A tyrosine on a helix, with a glycine nearby, marked one edge of the site on an HNH nuclease domain-containing protein from Coriobacteriales. Strands bearing greasy and charged side chains formed much of the rest. The binder was a nanobody, numbered here sequentially, like the target. All structures and binding effects were computed, not measured.

Target: MIVPRYDWELDALLREQRKRNGHDRAFYNSARWRRLRARVLAEFHGESQYELGLEPSRYVPAETVHHVMHVDEYPGWALSEFALDADGNLIRNLIPLSHAAHDIAHGRFGKNVRAQAALTDEMW

Starting nanobody: QVQLVESGGGLVQAGGSLRLSCAASGNILRIYVVGWYRQTPGSQRELVATIPSRGGNYAGNTNYVDSVKGRFTISGDNAKNTVYLQMSSLKPEDTAVYYCNLAQWDPRLLKNYNYWGQGTQVTVSS

Modelled complex:
């Protein structure tokens, strides 16, 4: 079974932790996340994918692994390299980014203050 | 913008083989996943097989739904921007329209975009 499936148990767990703690730090400190983050970084050679995709391409170290399916909205995808979008299409969910690129991904197009706090937790 | 064109479908007897092709053209970026899907009338599209990009090259881990493991192989040719689905030991239940999808992550827009081909019919007779 290789098709990713939304993890409803993880969803419930993370929503309860966020409700109790006011943040997602327990998730980002978890052994499961740290192992996945390390594997994803190794797959992408520790390089931020934003700057590699520009013209001209620039090699910048990744400082975080970005969730395309944001953890606060889709906690059940939080430990999955691939996710399904709303139409059921497979997408890559975890993308290594520099700190600057990560801020652009979450802040440049009108993200609110709460979204910024969630970004800070991801950088752990 | 990306365009996908499937080919290689047709009528084949049970136990036979077909190779589907998905030729991609346009602005294909570094981070993408190509998937083959299939659909029968009255049913939802089913993901069949996937292959993600790796480092700008087609080389990521392939994945299959259980019903086709050992019979279907997804592969790609970066030089031709083409992904293949080699189908072997075909069964009547493999009869469907097969669709190719390319989902790519755009670094400038920080978003995923999906593109679909027109589909190709595969019919497996008893």
């Amino acid at each position: 079974m290789i098709v990713p499936r939304y993890d409803w148990e993880l969803d419930a767990l993370l929503r309860e932790q966020r409700k109790r703690n006011g943040h997602d730090r327990a998730f980002y400190n978890s052994a499961r996340w740290r192992r996945l983050r390390a594997r994803v970084l190794a797959e992408f050679h520790g390089e931020s994918q934003y700057e590699l995709g520009l013209e001209p391409s620039r090699y910048v170290p990744a400082e975080t692994v970005h969730h395309v399916m944001h953890v606060d909205e889709y906690p059940g995808w939080a430990l999955s390299e691939f996710a399904l979008d709303a139409d059921g299409n497979l997408i890559r969910n975890l993308i290594p980014l520099s700190h600057a690129a990560h801020d652009i991904a979450h802040g440049r197009f009108g993200k609110n203050v709460r979204a910024q706090a969630a970004l800070t937790d991801e950088m752990w | 913008q990306v365009q996908l064109v499937e080919s290689g479908g047709g009528l084949v007897q049970a136990g036979g083989s077909l190779r589907l092709s998905c030729a991609a053209s346009g602005n294909i970026l570094r981070i993408y996943v190509v998937g083959w899907y299939r659909q029968t009338p009255g049913s939802q599209r089913e993901l069949v097989a996937t292959i993600p990009s790796r480092g700008g090259n087609y080389a990521g881990n392939t994945n299959y739904v259980d019903s086709v493991k050992g019979r279907f192989t997804i592969s790609g040719d970066n030089a031709k921007n083409t992904v293949y689905l080699q189908m072997s030991s075909l069964k009547p239940e493999d009869t469907a329209v097969y669709y190719c999808n390319l989902a790519q992550w755009d670094p400038r827009l920080l978003k995923n975009y999906n593109y679909w081909g027109q589909g190709t019919q595969v019919t497996v007779s008893s």

Initially, the nanobody's Ile31 and Val33 in CDR1 met the target's strands, while Pro107 and Leu110 in CDR3 lay against the target's Tyr50. Every swap below was in the nanobody.

## Positions 54 and 107

Swapping Arg54 to Ser and Pro107 to Phe was predicted to hurt binding. Position 54, in CDR2, only grazed the target either way. Phe107 kept proline's contacts with the target's Tyr50 and Gly53, but the binder's Leu110 lost Tyr50, perhaps through crowding.

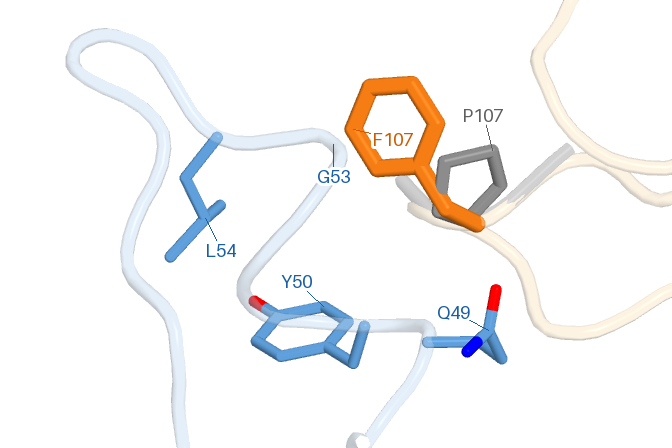
Pro107 to Phe near Tyr50 and Gly53, with the old side chain gray, the new orange and target residues blue. Each close-up shows one of several predicted models, with close polar atoms joined by dashes; the text goes by what most predictions agree on, which may be fewer bonds.

## Positions 52, 53 and 107

The mutant containing Pro52 to Thr, Ser53 to Lys and Pro107 to Tyr was predicted to bind far more loosely. It could not be placed reliably. In CDR2, Pro52 had touched the target's Phe82, and Ser53 had made a backbone hydrogen bond to its Arg92. No single swap could be blamed.

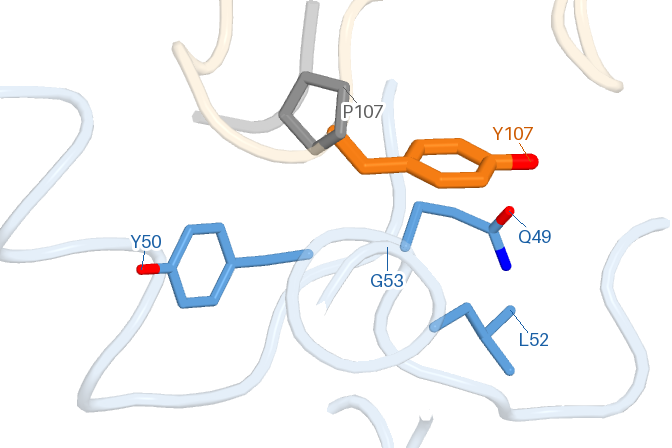
Pro107 to Tyr near the target's Tyr50 and Gly53.

## Position 112

Changing Asn112 to Leu in CDR3 tightened the predicted hold. Leucine kept the contact with the target's Ile91 and added Val68, and these greasy neighbors probably suited a hydrocarbon better than an amide. The binder's Val33, Tyr37 and Leu47 also gained contacts. This became the best design so far.

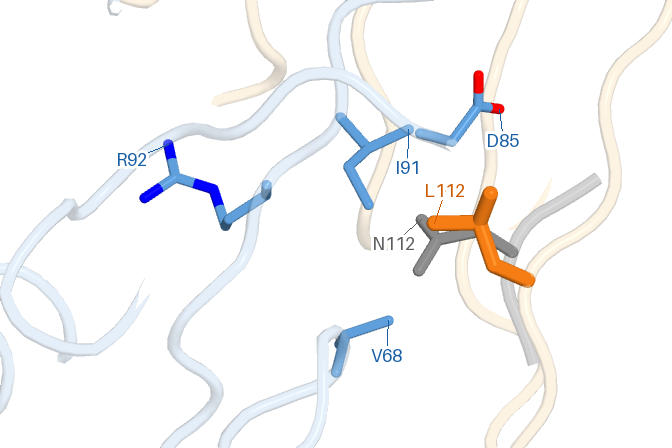
Asn112 to Leu beside the target's Val68 and Ile91.

## Position 33

With Val33 to Phe, estimated affinity fell far below that of the best design so far, and no dependable pose emerged. Valine had nestled among the target's Phe82, Leu90, Ile91 and Arg92, a space probably too tight for a ring.

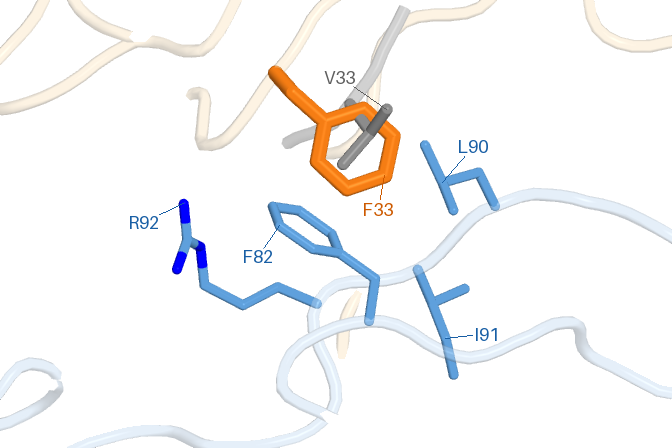
Val33 to Phe amid the target's Phe82, Leu90, Ile91 and Arg92.

## Positions 30, 31 and 110

Together, Arg30 to Ser, Ile31 to Leu and Leu110 to Val badly hurt predicted binding. Leu31 retained the target's Phe44, Gln49, Arg92 and Ile95, but Ser30 lost the target's Leu52 and Val110 lost its Tyr50. Both shortened side chains apparently lacked reach.

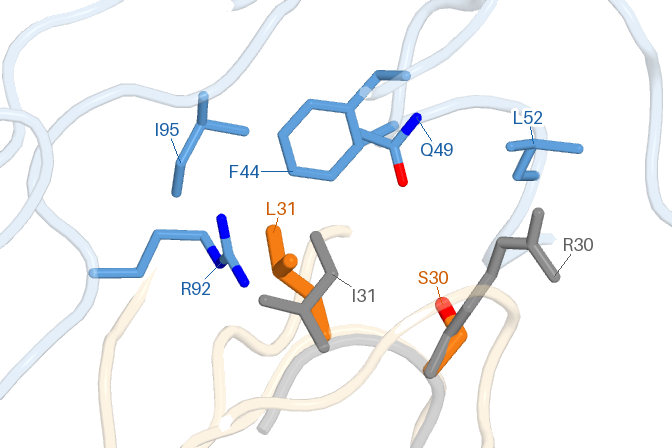
Ile31 to Leu and Arg30 to Ser near the target's Phe44, Gln49, Leu52, Arg92 and Ile95.

## Position 107

The mutant carrying Pro107 to Trp bound more loosely in the model. Tryptophan kept the target's Tyr50 but lost Gly53, and the binder's Leu110 parted from the target's Tyr50 and Ile104. As with phenylalanine, a ring here seemed to displace its neighbor.

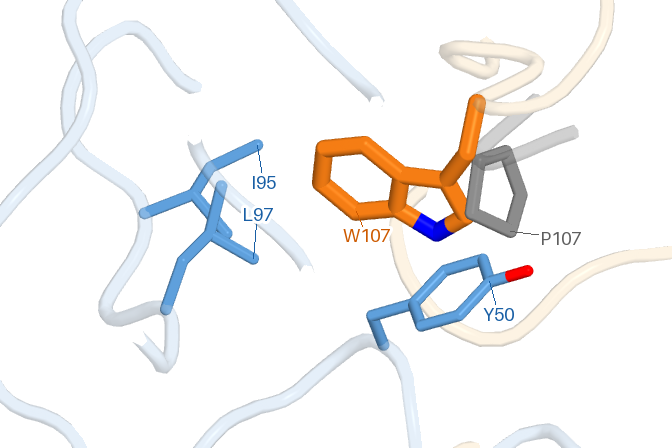
Pro107 to Trp near the target's Tyr50, with the old binder laid onto the new pose.

## Position 114

Changing Asn114 to Arg in CDR3 made the predicted hold far looser and left the pose uncertain. Asparagine had hydrogen-bonded to the target's Asp85 and Asn89. Although arginine complements aspartate in charge, it was probably too long to reproduce those bonds.

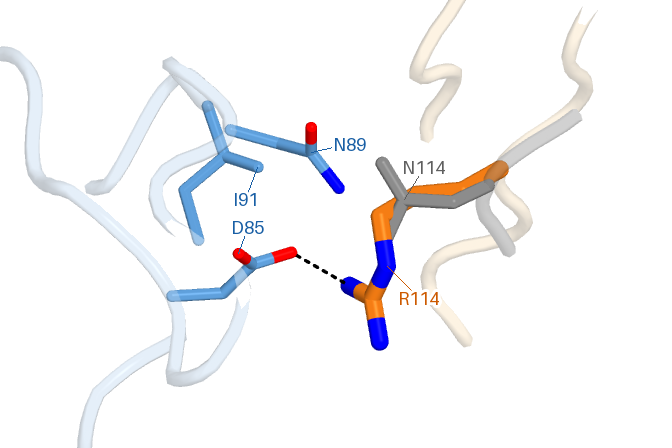
Asn114 to Arg beside the target's Asp85 and Asn89.

## Positions 52 and 110

With Pro52 to Tyr and Leu110 to Asp, estimated affinity was far lower than that of the best design so far. The binder shifted, with Tyr52 trading the target's Phe82 for Phe44 and Arg92. Asp110 left the target's Tyr50 and Ile104 and hydrogen-bonded to His66 and His70. New polar bonds apparently could not repay the lost packing.

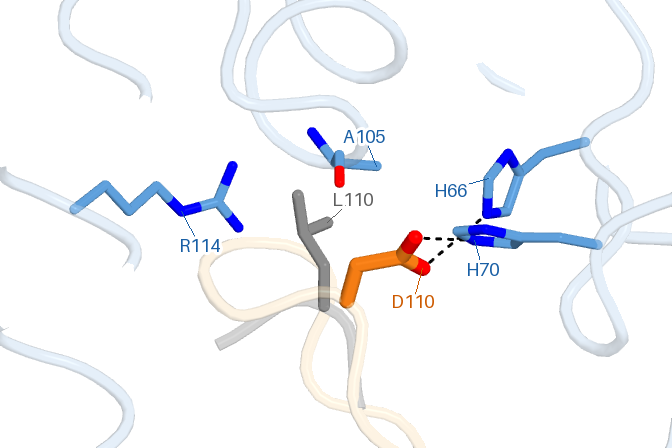
Leu110 to Asp near the target's His66, His70 and Ala105, with the old binder laid onto the new pose.

## Positions 30, 31 and 110 again

Combining Arg30 to Ser, Ile31 to Leu and Leu110 to Met was predicted to hurt binding. Again Ser30 lost the target's Leu52 and position 110 lost its Tyr50. The penalty was smaller than in the otherwise identical Val110 mutant, suggesting that the longer methionine fitted better than valine.

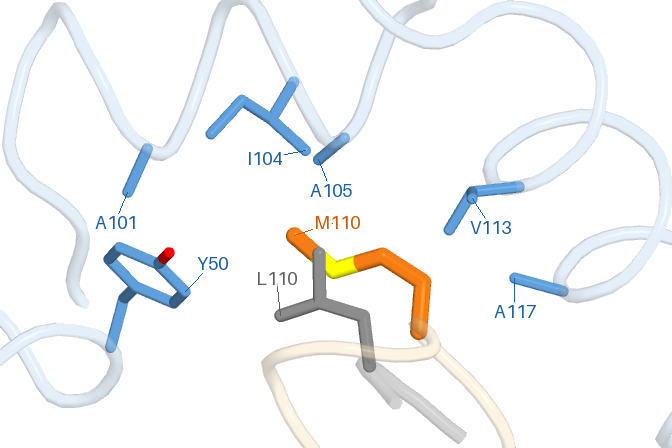
Leu110 to Met near the target's Tyr50, Ile104 and Ala105.

## Positions 52 and 110 again

The mutant containing Pro52 to Met and Leu110 to Tyr was expected to bind far more loosely. Its placement was unreliable, leaving the cause unresolved. Proline's rigidity beside the target's Phe82 may have been missed, or tyrosine may have been too bulky beside the target's Ile104 and Ala105.

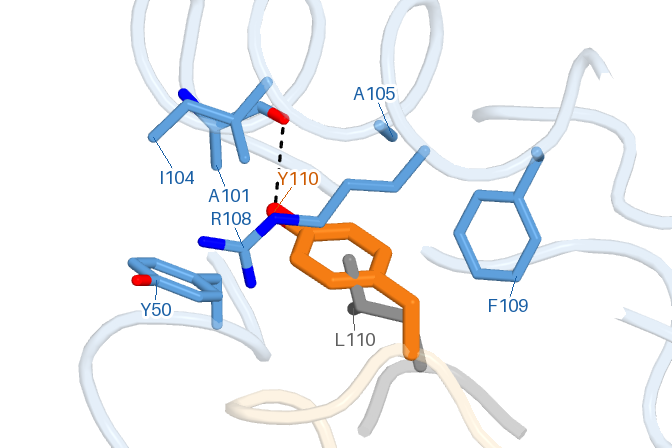
Leu110 to Tyr near the target's Tyr50, Ile104 and Ala105.

## Positions 31 and 107

Changing Ile31 to Tyr and Pro107 to Ala greatly loosened the predicted hold, and no trustworthy pose remained. Tyrosine may have overfilled the space among the target's Phe44, Gln49, Arg92 and Ile95, or alanine may have slackened CDR3.

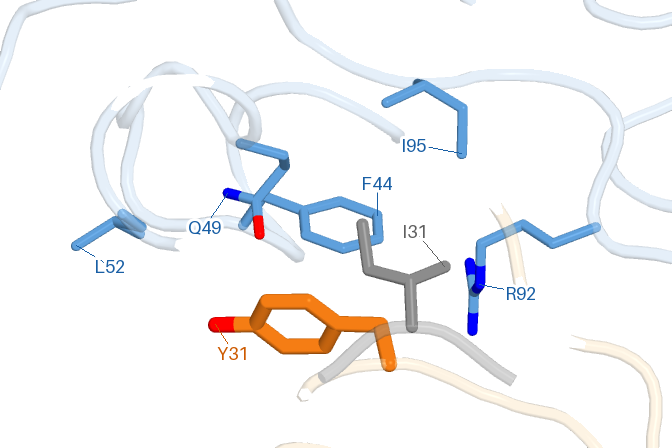
Ile31 to Tyr near the target's Phe44, Gln49, Arg92 and Ile95, with the mutant laid onto the earlier pose.

## Position 103

Ala103 to Phe, in CDR3, put estimated affinity far below that of the best design so far. The mutant had no reliable pose. Alanine had only brushed the target's Leu90 and Ile91, but light contact probably did not mean room for a ring.

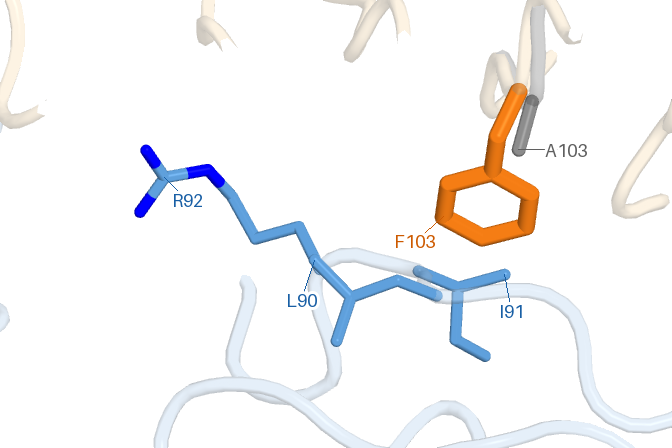
Ala103 to Phe near the target's Leu90 and Ile91, with the mutant laid onto the earlier pose.

## Positions 30, 107 and 114

Swapping Arg30 to Thr, Pro107 to Gly and Asn114 to Tyr was predicted to hurt binding severely. The arrangement of the complex was uncertain. A shorter side chain near the target's Leu52, a floppier CDR3 or loss of the amide bonded to the target's Asp85 and Asn89 could each have contributed.

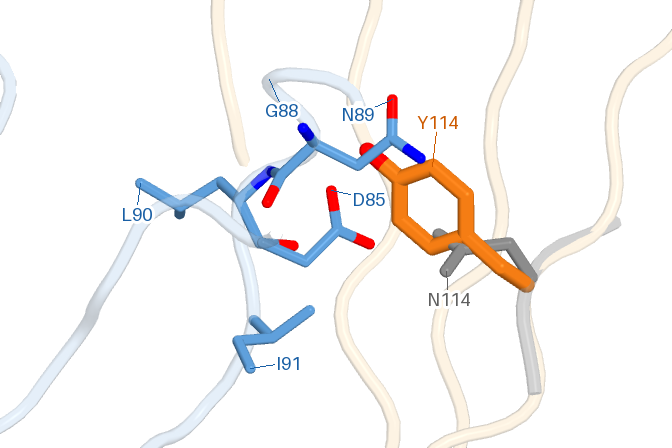
Asn114 to Tyr near the target's Asp85 and Asn89, with the mutant laid onto the earlier pose.

## Positions 30 and 110

The mutant containing Arg30 to Trp and Leu110 to Met was predicted to bind more tightly. Trp30 kept the target's Leu52, covered Gly53 and hydrogen-bonded to Gln49, plausibly because indole offers both a flat face and an NH donor. Met110 retained the target's Tyr50 and Ala105 while exchanging Ile104 for Leu97 and Ala101. Neither swap was tested alone, and both joined Leu112 in the best design so far.

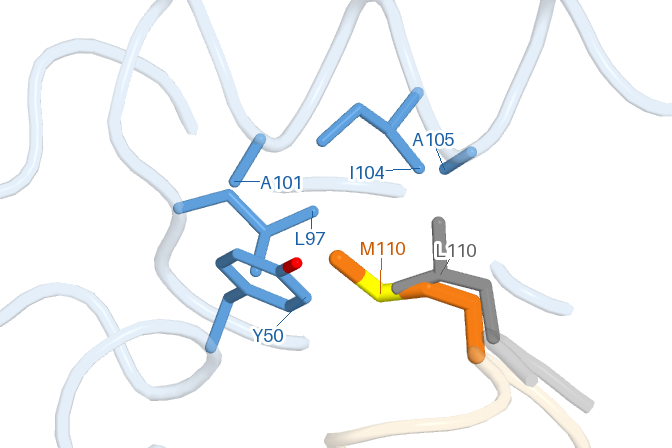
Leu110 to Met among the target's Tyr50, Leu97, Ala101 and Ala105.

## Position 30

Changing Trp30 to Lys made the modelled hold far looser. Lysine merely skimmed the target's Leu52 and lost Gln49 and Gly53. The binder shifted, and its Ile31 and Val33 shed contacts too, suggesting that tryptophan had helped seat CDR1.

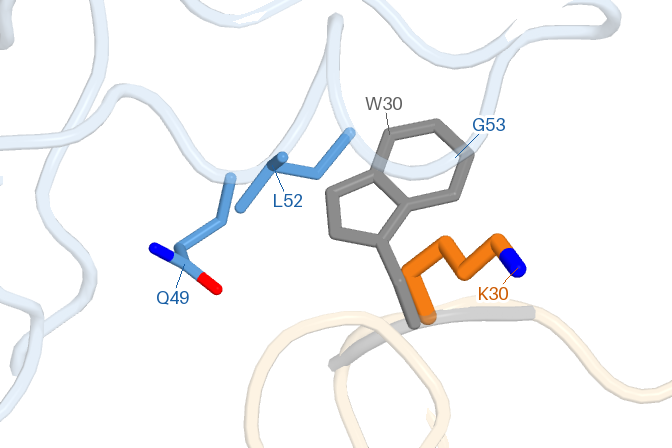
Trp30 to Lys near the target's Gln49, Leu52 and Gly53, with the old binder laid onto the new pose.

## Positions 30 and 108

With Trp30 to Tyr and Arg108 to Tyr, estimated affinity was far lower than that of the best design so far, and no credible pose was found. Tyr30 may have missed indole's bond to the target's Gln49, or Tyr108 in CDR3 may have crowded the target's Gly53, which arginine had touched.

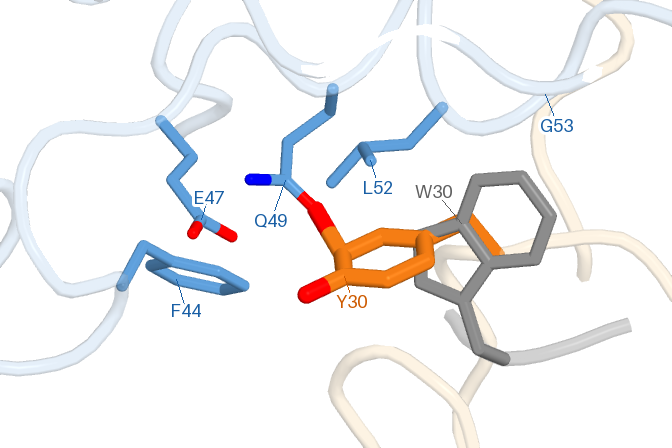
Trp30 to Tyr near the target's Gln49, Leu52 and Gly53.

## Positions 50, 54 and 108

Together, Thr50 to Gly, Arg54 to Ser and Arg108 to Met helped predicted binding. In CDR2, Gly50 gave up most of threonine's contact with the target's Leu90, which the binder's Leu47 regained, while position 54 still had no lasting partner. Met108 kept the target's Gly53 and added Tyr50 and Leu54. That nonpolar patch plausibly favored an uncharged chain, though credit could not be divided. All three swaps were kept.

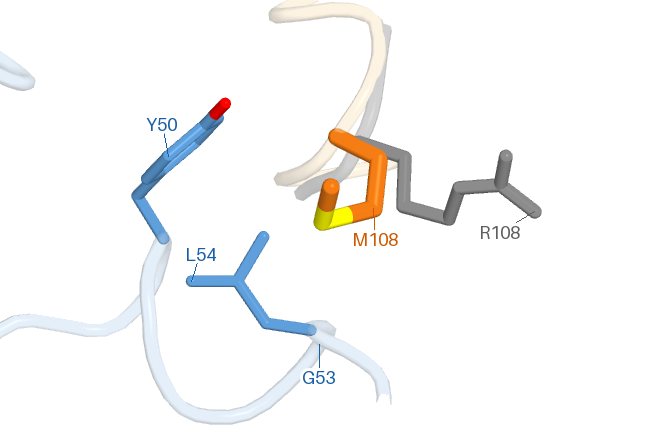
Arg108 to Met against the target's Tyr50, Gly53 and Leu54.

## What the target wanted

The best design overall carried Trp30, Gly50, Ser54, Met108, Met110 and Leu112. It had a confidently modelled interface and was predicted to bind far better than the start.

Final nanobody: QVQLVESGGGLVQAGGSLRLSCAASGNILWIYVVGWYRQTPGSQRELVAGIPSSGGNYAGNTNYVDSVKGRFTISGDNAKNTVYLQMSSLKPEDTAVYYCNLAQWDPMLMKLYNYWGQGTQVTVSS

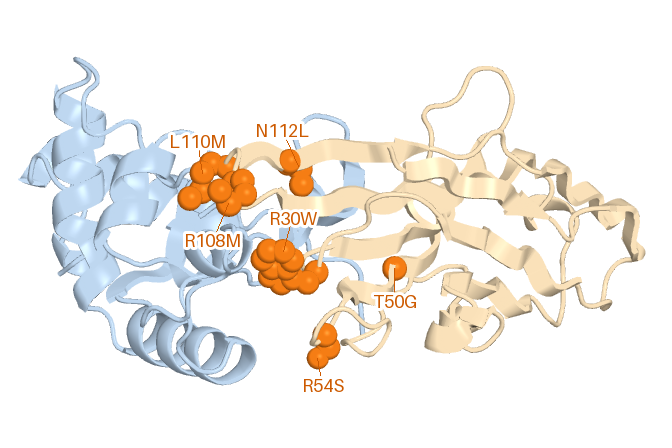
The final complex, with the target pale blue, the binder pale orange and side chains differing from the start as orange spheres.

Along the target's helices, the predictions favored broad or flexible nonpolar side chains: tryptophan at binder position 30 against Gln49, Leu52 and Gly53, and methionines at 108 and 110 around Tyr50. Against the strands, they favored compact greasy residues at binder positions 31, 33 and 112, a small one at 103, and Asn114 for its bonds to the target's Asp85 and Asn89. The binder's Tyr37, Leu47, Pro52, Ser53 and Trp105 supplied further contacts.

The predictions disfavored large rings at binder positions 33, 103 and 107, lysine at 30 and arginine at 114. With less certainty, since those swaps came in groups, they also argued against replacing Pro52, putting short side chains at 30 or 110, and placing an acid at 110.